A tyrosine on a helix of the target, a DUF402 domain-containing protein from Cohnella, lay at the middle of the site covered by a 64-residue minibinder. Structures and outcomes alike were computed, not measured by experiment.

Target sequence: MENADTRTFTEHAIKYDGTKKSYPCVRLRQSGDELVLLHKVREAFCMKQGDEELCIPAGAYTVAYYWLDRPYNAYYWLNPEGVYLGTYFNLVERTVVTDDAVTFHDMIVDVLAMPDGSYVVLDEEELPSPMPEFEGGSVERHLKALTDSISDTMRYLDRETYRLIASGSIR

Starting binder sequence: EREASSMADIEALVRAMLASGFLSPAARAAVERWLKSDDPDYKRAAAPFILPPLARYFQEIDDD

Predicted structure:
Amino acid sequence: MENADTRTFTEHAIKYDGTKKSYPCVRLRQSGDELVLLHKVREAFCMKQGDEELCIPAGAYTVAYYWLDRPYNAYYWLNPEGVYLGTYFNLVERTVVTDDAVTFHDMIVDVLAMPDGSYVVLDEEELPSPMPEFEGGSVERHLKALTDSISDTMRYLDRETYRLIASGSIR
Amino acid sequence: EREASSMADIEALVRAMLASGFLSPAARAAVERWLKSDDPDYKRAAAPFILPPLARYFQEIDDD
Repeated sequence: MENADTRTFTEHAIKYDGTKKSYPCVRLRQSGDELVLLHKVREAFCMKQGDEELCIPAGAYTVAYYWLDRPYNAYYWLNPEGVYLGTYFNLVERTVVTDDAVTFHDMIVDVLAMPDGSYVVLDEEELPSPMPEFEGGSVERHLKALTDSISDTMRYLDRETYRLIASGSIR
Repeated sequence: EREASSMADIEALVRAMLASGFLSPAARAAVERWLKSDDPDYKRAAAPFILPPLARYFQEIDDD
């Protein structure tokens, strides 16, 4: 039988406009309200906001963290040698995990965390209304919750991601 | 031949490497992040990937 990888897991991102994007991933860990997935970057890309730029090479690893009880998820990037590059936080709603998939609803605004500890807010200009009014102010509140705790979250992601690498779970 | 058998010795070598100016921007950012951390589990696990020239010294830290 050709279908030997019964542990194939899928990420379903529901964009704000209702468009669904789906990506196959490898499940690294699932415990409590947390899911950790792995996928490799196939093509290099860059993200820019103002003077800040982050470029992710082909072959980089995305270590993706999802929480059932947080209005965001996180893509922690490593280059192919395991060097940290940066983290992308999606603001989301309704994260649901099943036996073979995770689904979330993207709320347009994202946060890019740089290795030096700074961060920038992305895509605010794409909002259909001012942020204090968008979704009844929930996205503004969720953005504040993320940025207020971002230092602590990044300490956890640093520790957990490198624990996963050191244990041989990645590669 | 120098002996580097402690985290403090390794961090001194890392600071010298940063001062040299030879690191790429990405490598420099990762090394600075590592050096600033006070999380010993992270520092031990990450060092072999971020500090390849110094990797042998981290095995000595793990010896009893």

That tyrosine, Y162, met Y42, A45, A46 and F49 of the binder's third helix, while the second helix and the following loop supplied salt bridges. Each round mutated the parent sequence, the best design so far, and only an improvement replaced it.

Round 1 combined D38E, D41E and F49Y. In the binder's loop, D38 had paired with target R155; in the third helix, D41 had grazed target R159 and F49 had rested on target G82, Y162 and I165. The mutations made the binder far inferior to the parent in predicted binding. No reliable complex emerged, and the three effects could not be separated.

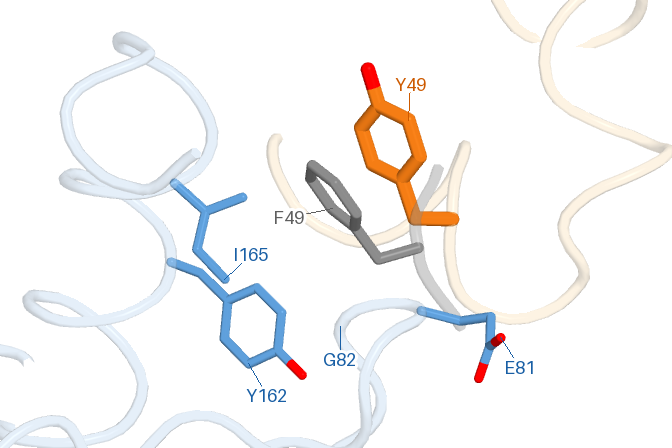
F49Y overlaid on the parent pose, with the old side chain gray, the new one orange and target E81, G82, Y162 and I165 blue. Throughout, dashed lines are the polar contacts of just the one model drawn; the text goes by what most predictions agree on, which may be fewer bonds.

Round 2 tested F49Y alone, at the same largely nonpolar patch. The computed result was a large loss, with no dependable placement on the target. Tyrosine adds only a hydroxyl, which may have lacked room or a hydrogen-bonding partner.

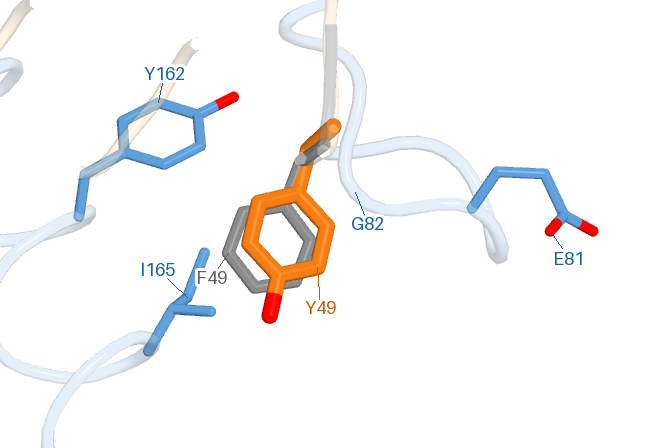
F49Y beside target E81, G82, Y162 and I165.

Round 3 introduced R33Y in the second helix. The arginine had lain against target Y84, hydrogen-bonded to the P115 backbone and formed a salt bridge with D158. The predicted verdict was a severe loss. The binding mode became uncertain, plausibly because tyrosine cannot reproduce arginine's charge and flexible reach.

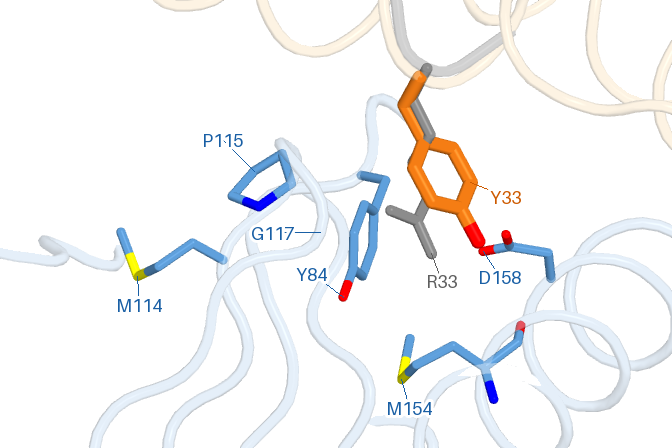
R33Y overlaid on the parent pose near target Y84, P115 and D158.

Round 4 joined A29D, D38E and D39E. A29, in the second helix, had touched target P115, and the loop aspartates had paired with target R155 and R159. The set was a major setback for modelled binding and gave no credible complex. A charge beside proline or the longer loop acids could have been responsible.

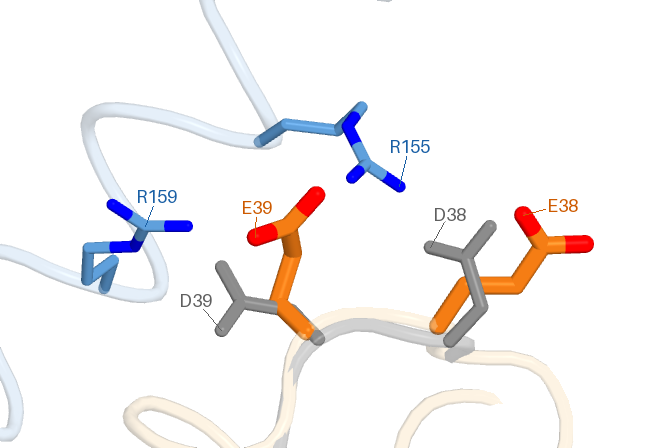
D38E and D39E overlaid on the parent pose near target R155 and R159.

Round 5 placed A26Q at a second-helix position with no persistent target contact. It yielded a binder predicted to be looser than the parent. The glutamine reached target L85, but setting a polar amide against leucine may have cost more than the contact returned.

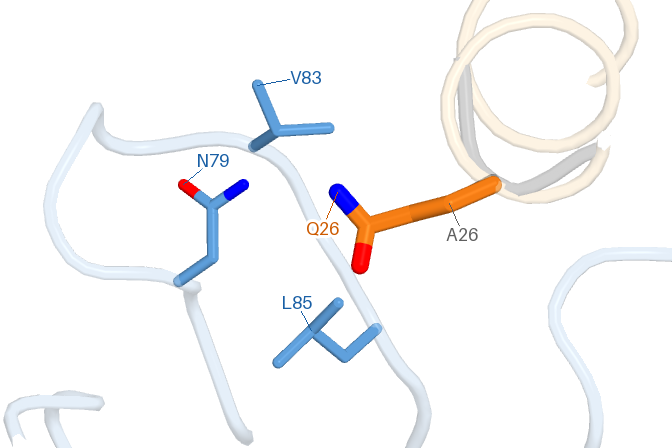
A26Q beside target N79, V83 and L85.

Round 6 used F49M to replace the ring lying on target G82, Y162 and I165. This made the binder far inferior in expected binding, and its position could not be established. Methionine is also hydrophobic, so the patch probably favored phenylalanine's flat, rigid shape.

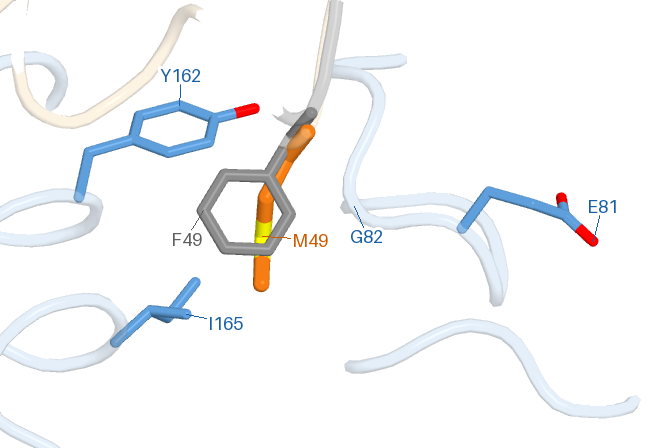
F49M beside target E81, G82, Y162 and I165.

Round 7 combined A30L, R33M and Y42E. Second-helix A30 had skimmed target V83 and Y84, R33 had bridged to target D158, and Y42 had covered target D158, R159 and Y162. The result was a large loss in predicted binding, without a trustworthy complex. Removing both a salt bridge and an aromatic surface was a likely cause, although the leucine may also have crowded the site.

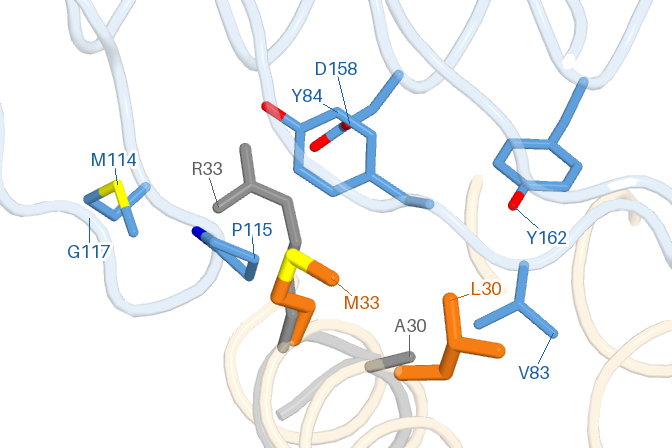
R33M and A30L overlaid on the parent pose near target V83, Y84, P115 and D158.

Round 8 brought together A26V, at the noncontacting alanine, and D38W and D39Y, at the acids paired with target R155 and R159. The computed verdict was a heavy loss. No clear binding mode remained, possibly because neutral rings could not replace the charge pairing.

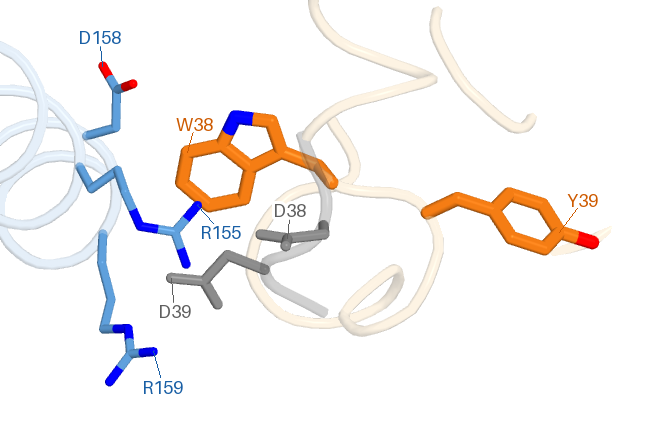
D38W and D39Y overlaid on the parent pose near target R155, D158 and R159.

Round 9 tried A46F, where a methyl group had sat against target Y162. It was a major setback for predicted binding. The binder could not be placed reliably, suggesting that the helix approached the tyrosine too closely to admit a ring.

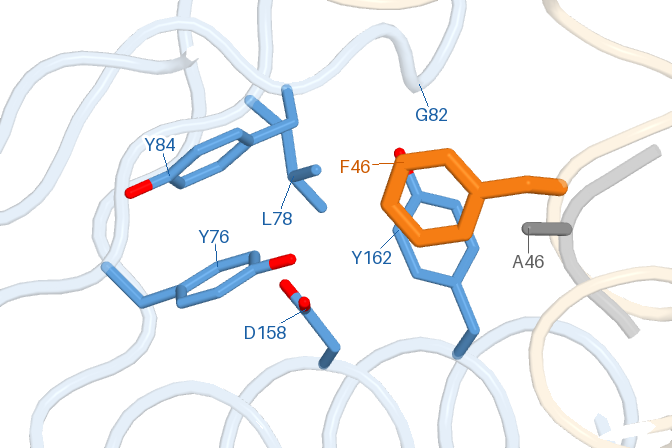
A46F overlaid on the parent pose near target Y76, L78, Y84 and Y162.

Round 10 applied A30S, Y42H and F49T, changing a light contact with target V83 and Y84 and both rings flanking target Y162. It yielded a far looser binder by prediction, with no settled orientation. Smaller, more polar replacements for the rings probably eroded the packing, though no mutation was isolated.

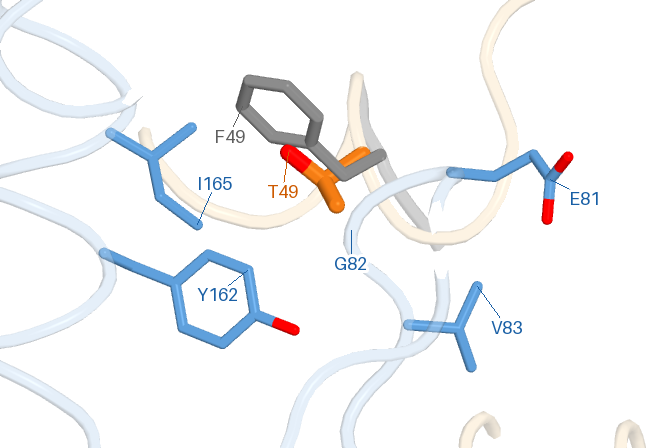
F49T overlaid on the parent pose near target G82, Y162 and I165.

Round 11 combined A26I, D39Q and A46W. A26 had lacked a steady partner, D39 had paired with target R159, and A46 had abutted target Y162. In modelled binding the variant was far inferior, and no convincing complex formed. Bulk at position 46 was a likely cause, as with A46F, perhaps compounded by the lost charge.

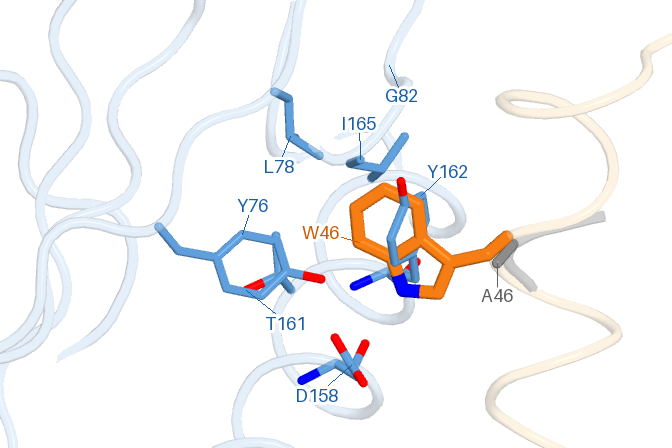
A46W overlaid on the parent pose near target Y76, L78, Y162 and I165.

Round 12 examined A26T, again at the alanine without a steady contact. The result was a predicted gain, and A26T entered the parent sequence. Threonine lightly touched target V83 and L85, and its short branch may have fitted this edge better than glutamine had. Valine and isoleucine had been tried only alongside other mutations, so their own merits remained unknown.

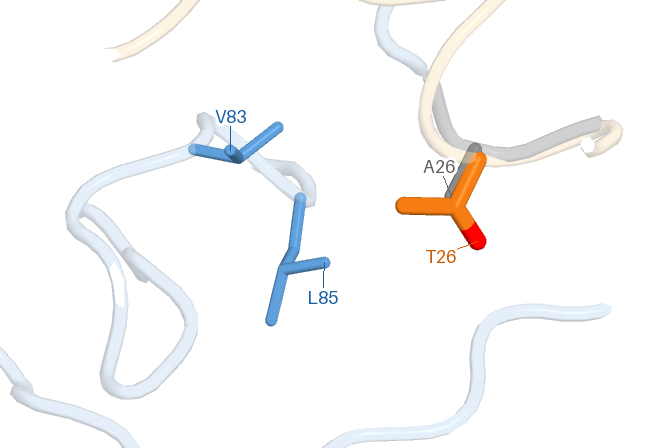
A26T beside target V83 and L85.

Round 13 paired M7I and M17L, at first-helix positions without lasting target contact, with A45V, at an alanine touching target Y162. The computed verdict was roughly neutral, and the parent was retained. V45 kept that contact, binder I50 also reached Y162, and binder D41 gained a salt bridge to target R163, while the first-helix residues stayed out of contact. The added contacts did not explain the unchanged outcome.

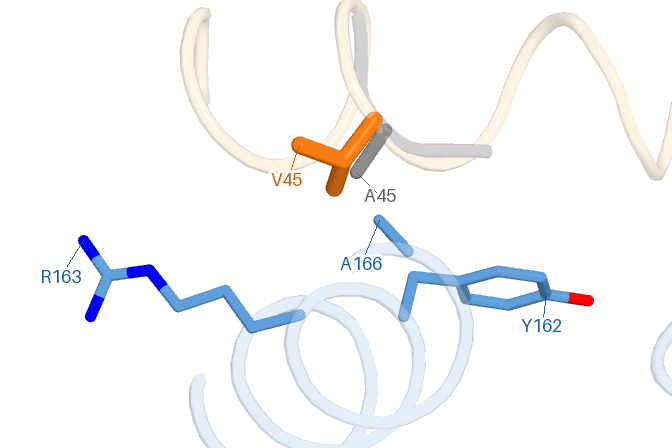
A45V beside target Y162, R163 and A166.

Round 14 combined A45V, beside target Y162, with A27V and P52R, at noncontacting positions in the second and third helices. The set was an improvement for predicted binding, and all three were carried forward. R52 hydrogen-bonded to the backbone of target E81, V45 stayed on Y162, and V27 made no steady contact. The binder's D41 and I50 contacts appeared again, while F49 left target G82. The new hydrogen bond, or relief from a helical proline, may have helped, but the credit belonged to the group.

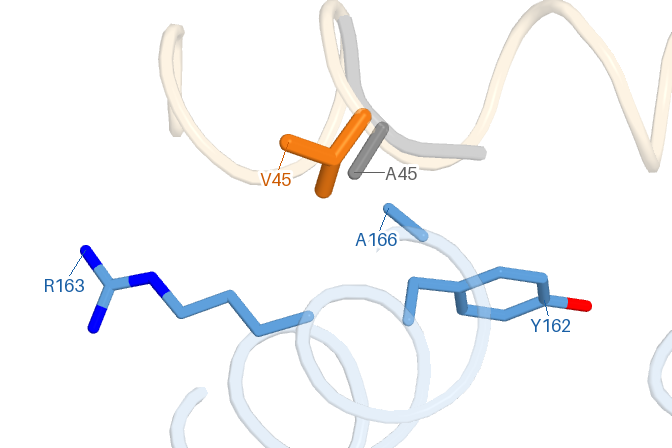
A45V near target Y162, R163 and A166.

Round 15 introduced A46G at the methyl group facing target Y162. It made the binder inferior to the new parent in expected binding. Glycine only brushed Y162; binder I50 lost that tyrosine and F49 lost target A166, although V45 gained A166. Since phenylalanine had also fared badly, alanine appeared to match the available space, and glycine may additionally have loosened the helix.

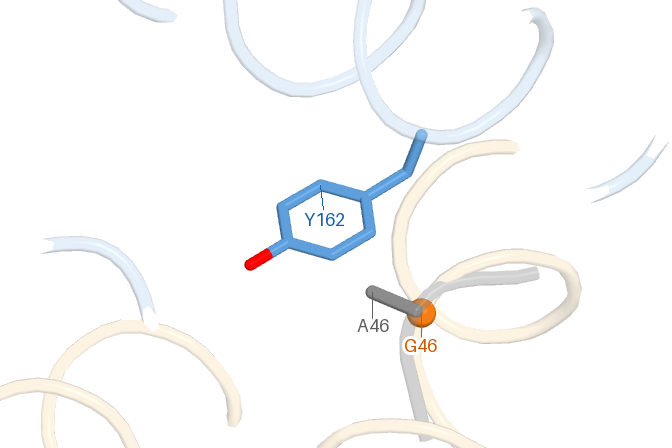
A46G beside target Y162.

Round 16 joined A29D, D41E and Y42F. A29 had rested on target P115, D41 had paired with target R163, and Y42 had covered target D158, R159 and Y162. The computed result was a loss relative to the parent. D29 scarcely reached P115, whereas E41 kept the salt bridge and added packing on R159, and F42 retained the tyrosine's partners. Weaker packing at the proline was one possible cause.

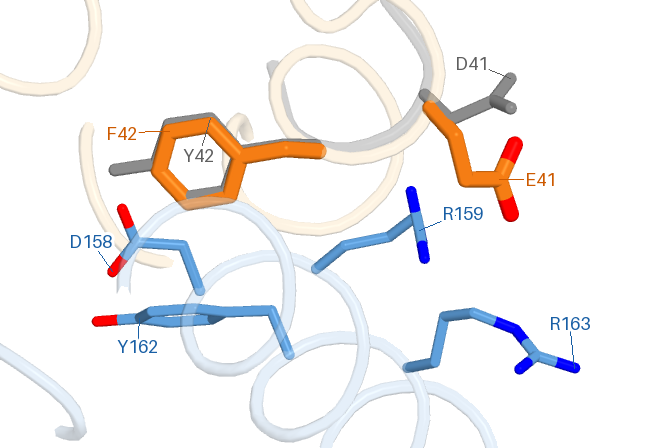
Y42F and D41E beside target D158, R159, Y162 and R163.

Round 17 isolated Y42F, at the ring spanning target D158, R159 and Y162. The predicted verdict was a loss. Phenylalanine kept those neighbors, but binder I50 lost target Y162 while V45 gained target R163. The hydroxyl may have suited the charged surroundings or helped seat the helix, although no hydrogen bond from it was identified.

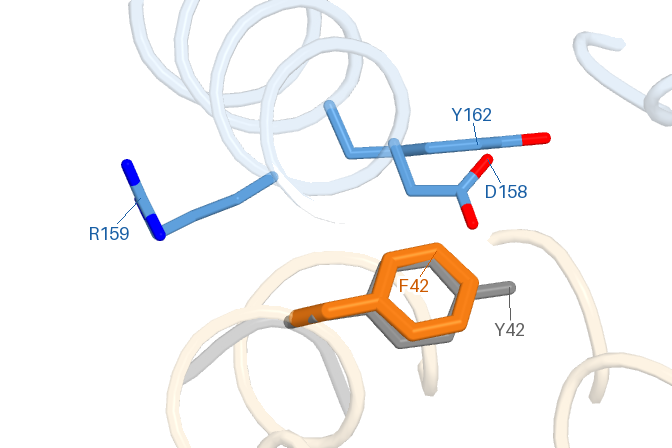
Y42F beside target D158, R159 and Y162.

Round 18 made R52I, at the arginine bonded to the backbone of target E81. It was a setback for modelled binding. Isoleucine found no steady partner, and binder F49 and I50 lost target A166 and Y162, respectively. Arginine therefore seemed to offer more than the mere absence of proline, probably through its reach and hydrogen bonding.

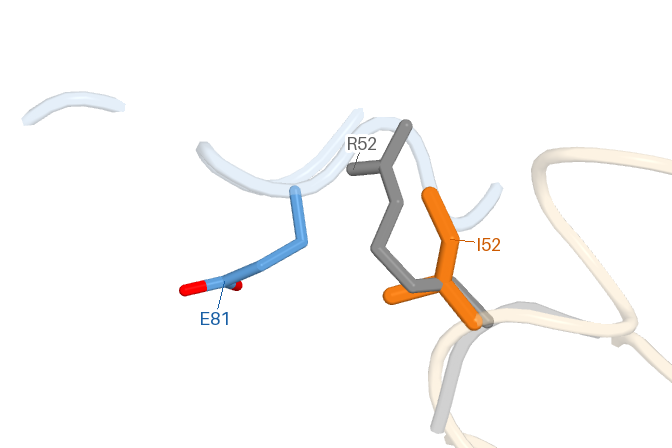
R52I beside target E81.

Round 19 tested D41E alone, at the acid paired with target R163. It yielded a binder predicted to be about equivalent to the parent and was not kept. Glutamate preserved the salt bridge and lay against target R159 and R163, so either length of acid apparently served. This suggested that the loss in round 16 had come from Y42F, perhaps with A29D.

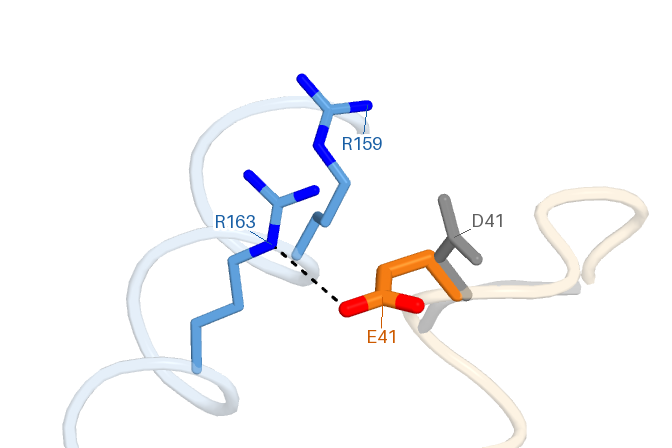
D41E beside target R159 and R163.

The best design was that of round 14, which carried A26T, A27V, A45V and P52R. Its predicted binding was far better than that of the starting binder, and its interface was modelled with confidence.

Final binder sequence: EREASSMADIEALVRAMLASGFLSPTVRAAVERWLKSDDPDYKRVAAPFILRPLARYFQEIDDD

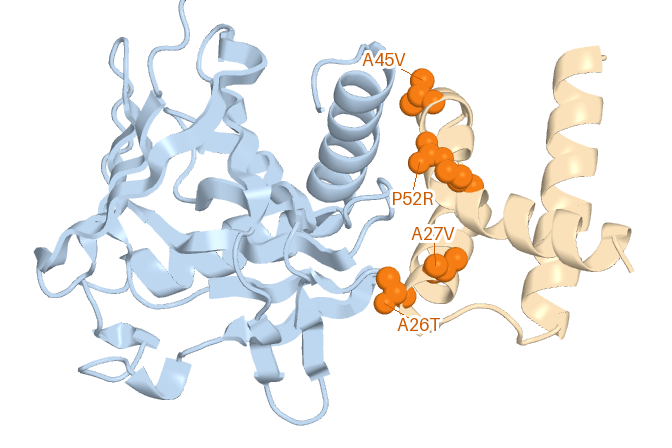
The final complex, with the target pale blue, the binder pale orange and the side chains that differ from the start as orange spheres.

The predictions favored a close fit around target Y162: tyrosine at binder position 42, alanine at 46 and phenylalanine at 49, supported by V45 and I50. Around this core they favored arginine at 33, reaching target D158 and the P115 backbone, and arginine at 52, reaching the target E81 backbone. Acids at binder positions 38, 39 and 41 matched target R155, R159 and R163, although only 41 was varied alone, and it accepted either acid. At the edge, threonine at 26 was preferred to alanine or glutamine.

The predictions argued against adding a ring or removing the methyl at 46, replacing either arginine with the neutral residues tried, or using methionine at 49. An acid at 29 and changes to the loop acids appeared only in losing combinations and warranted caution. Even the two aromatic residues were not interchangeable, since the hydroxyl was favored at 42 and strongly disfavored at 49.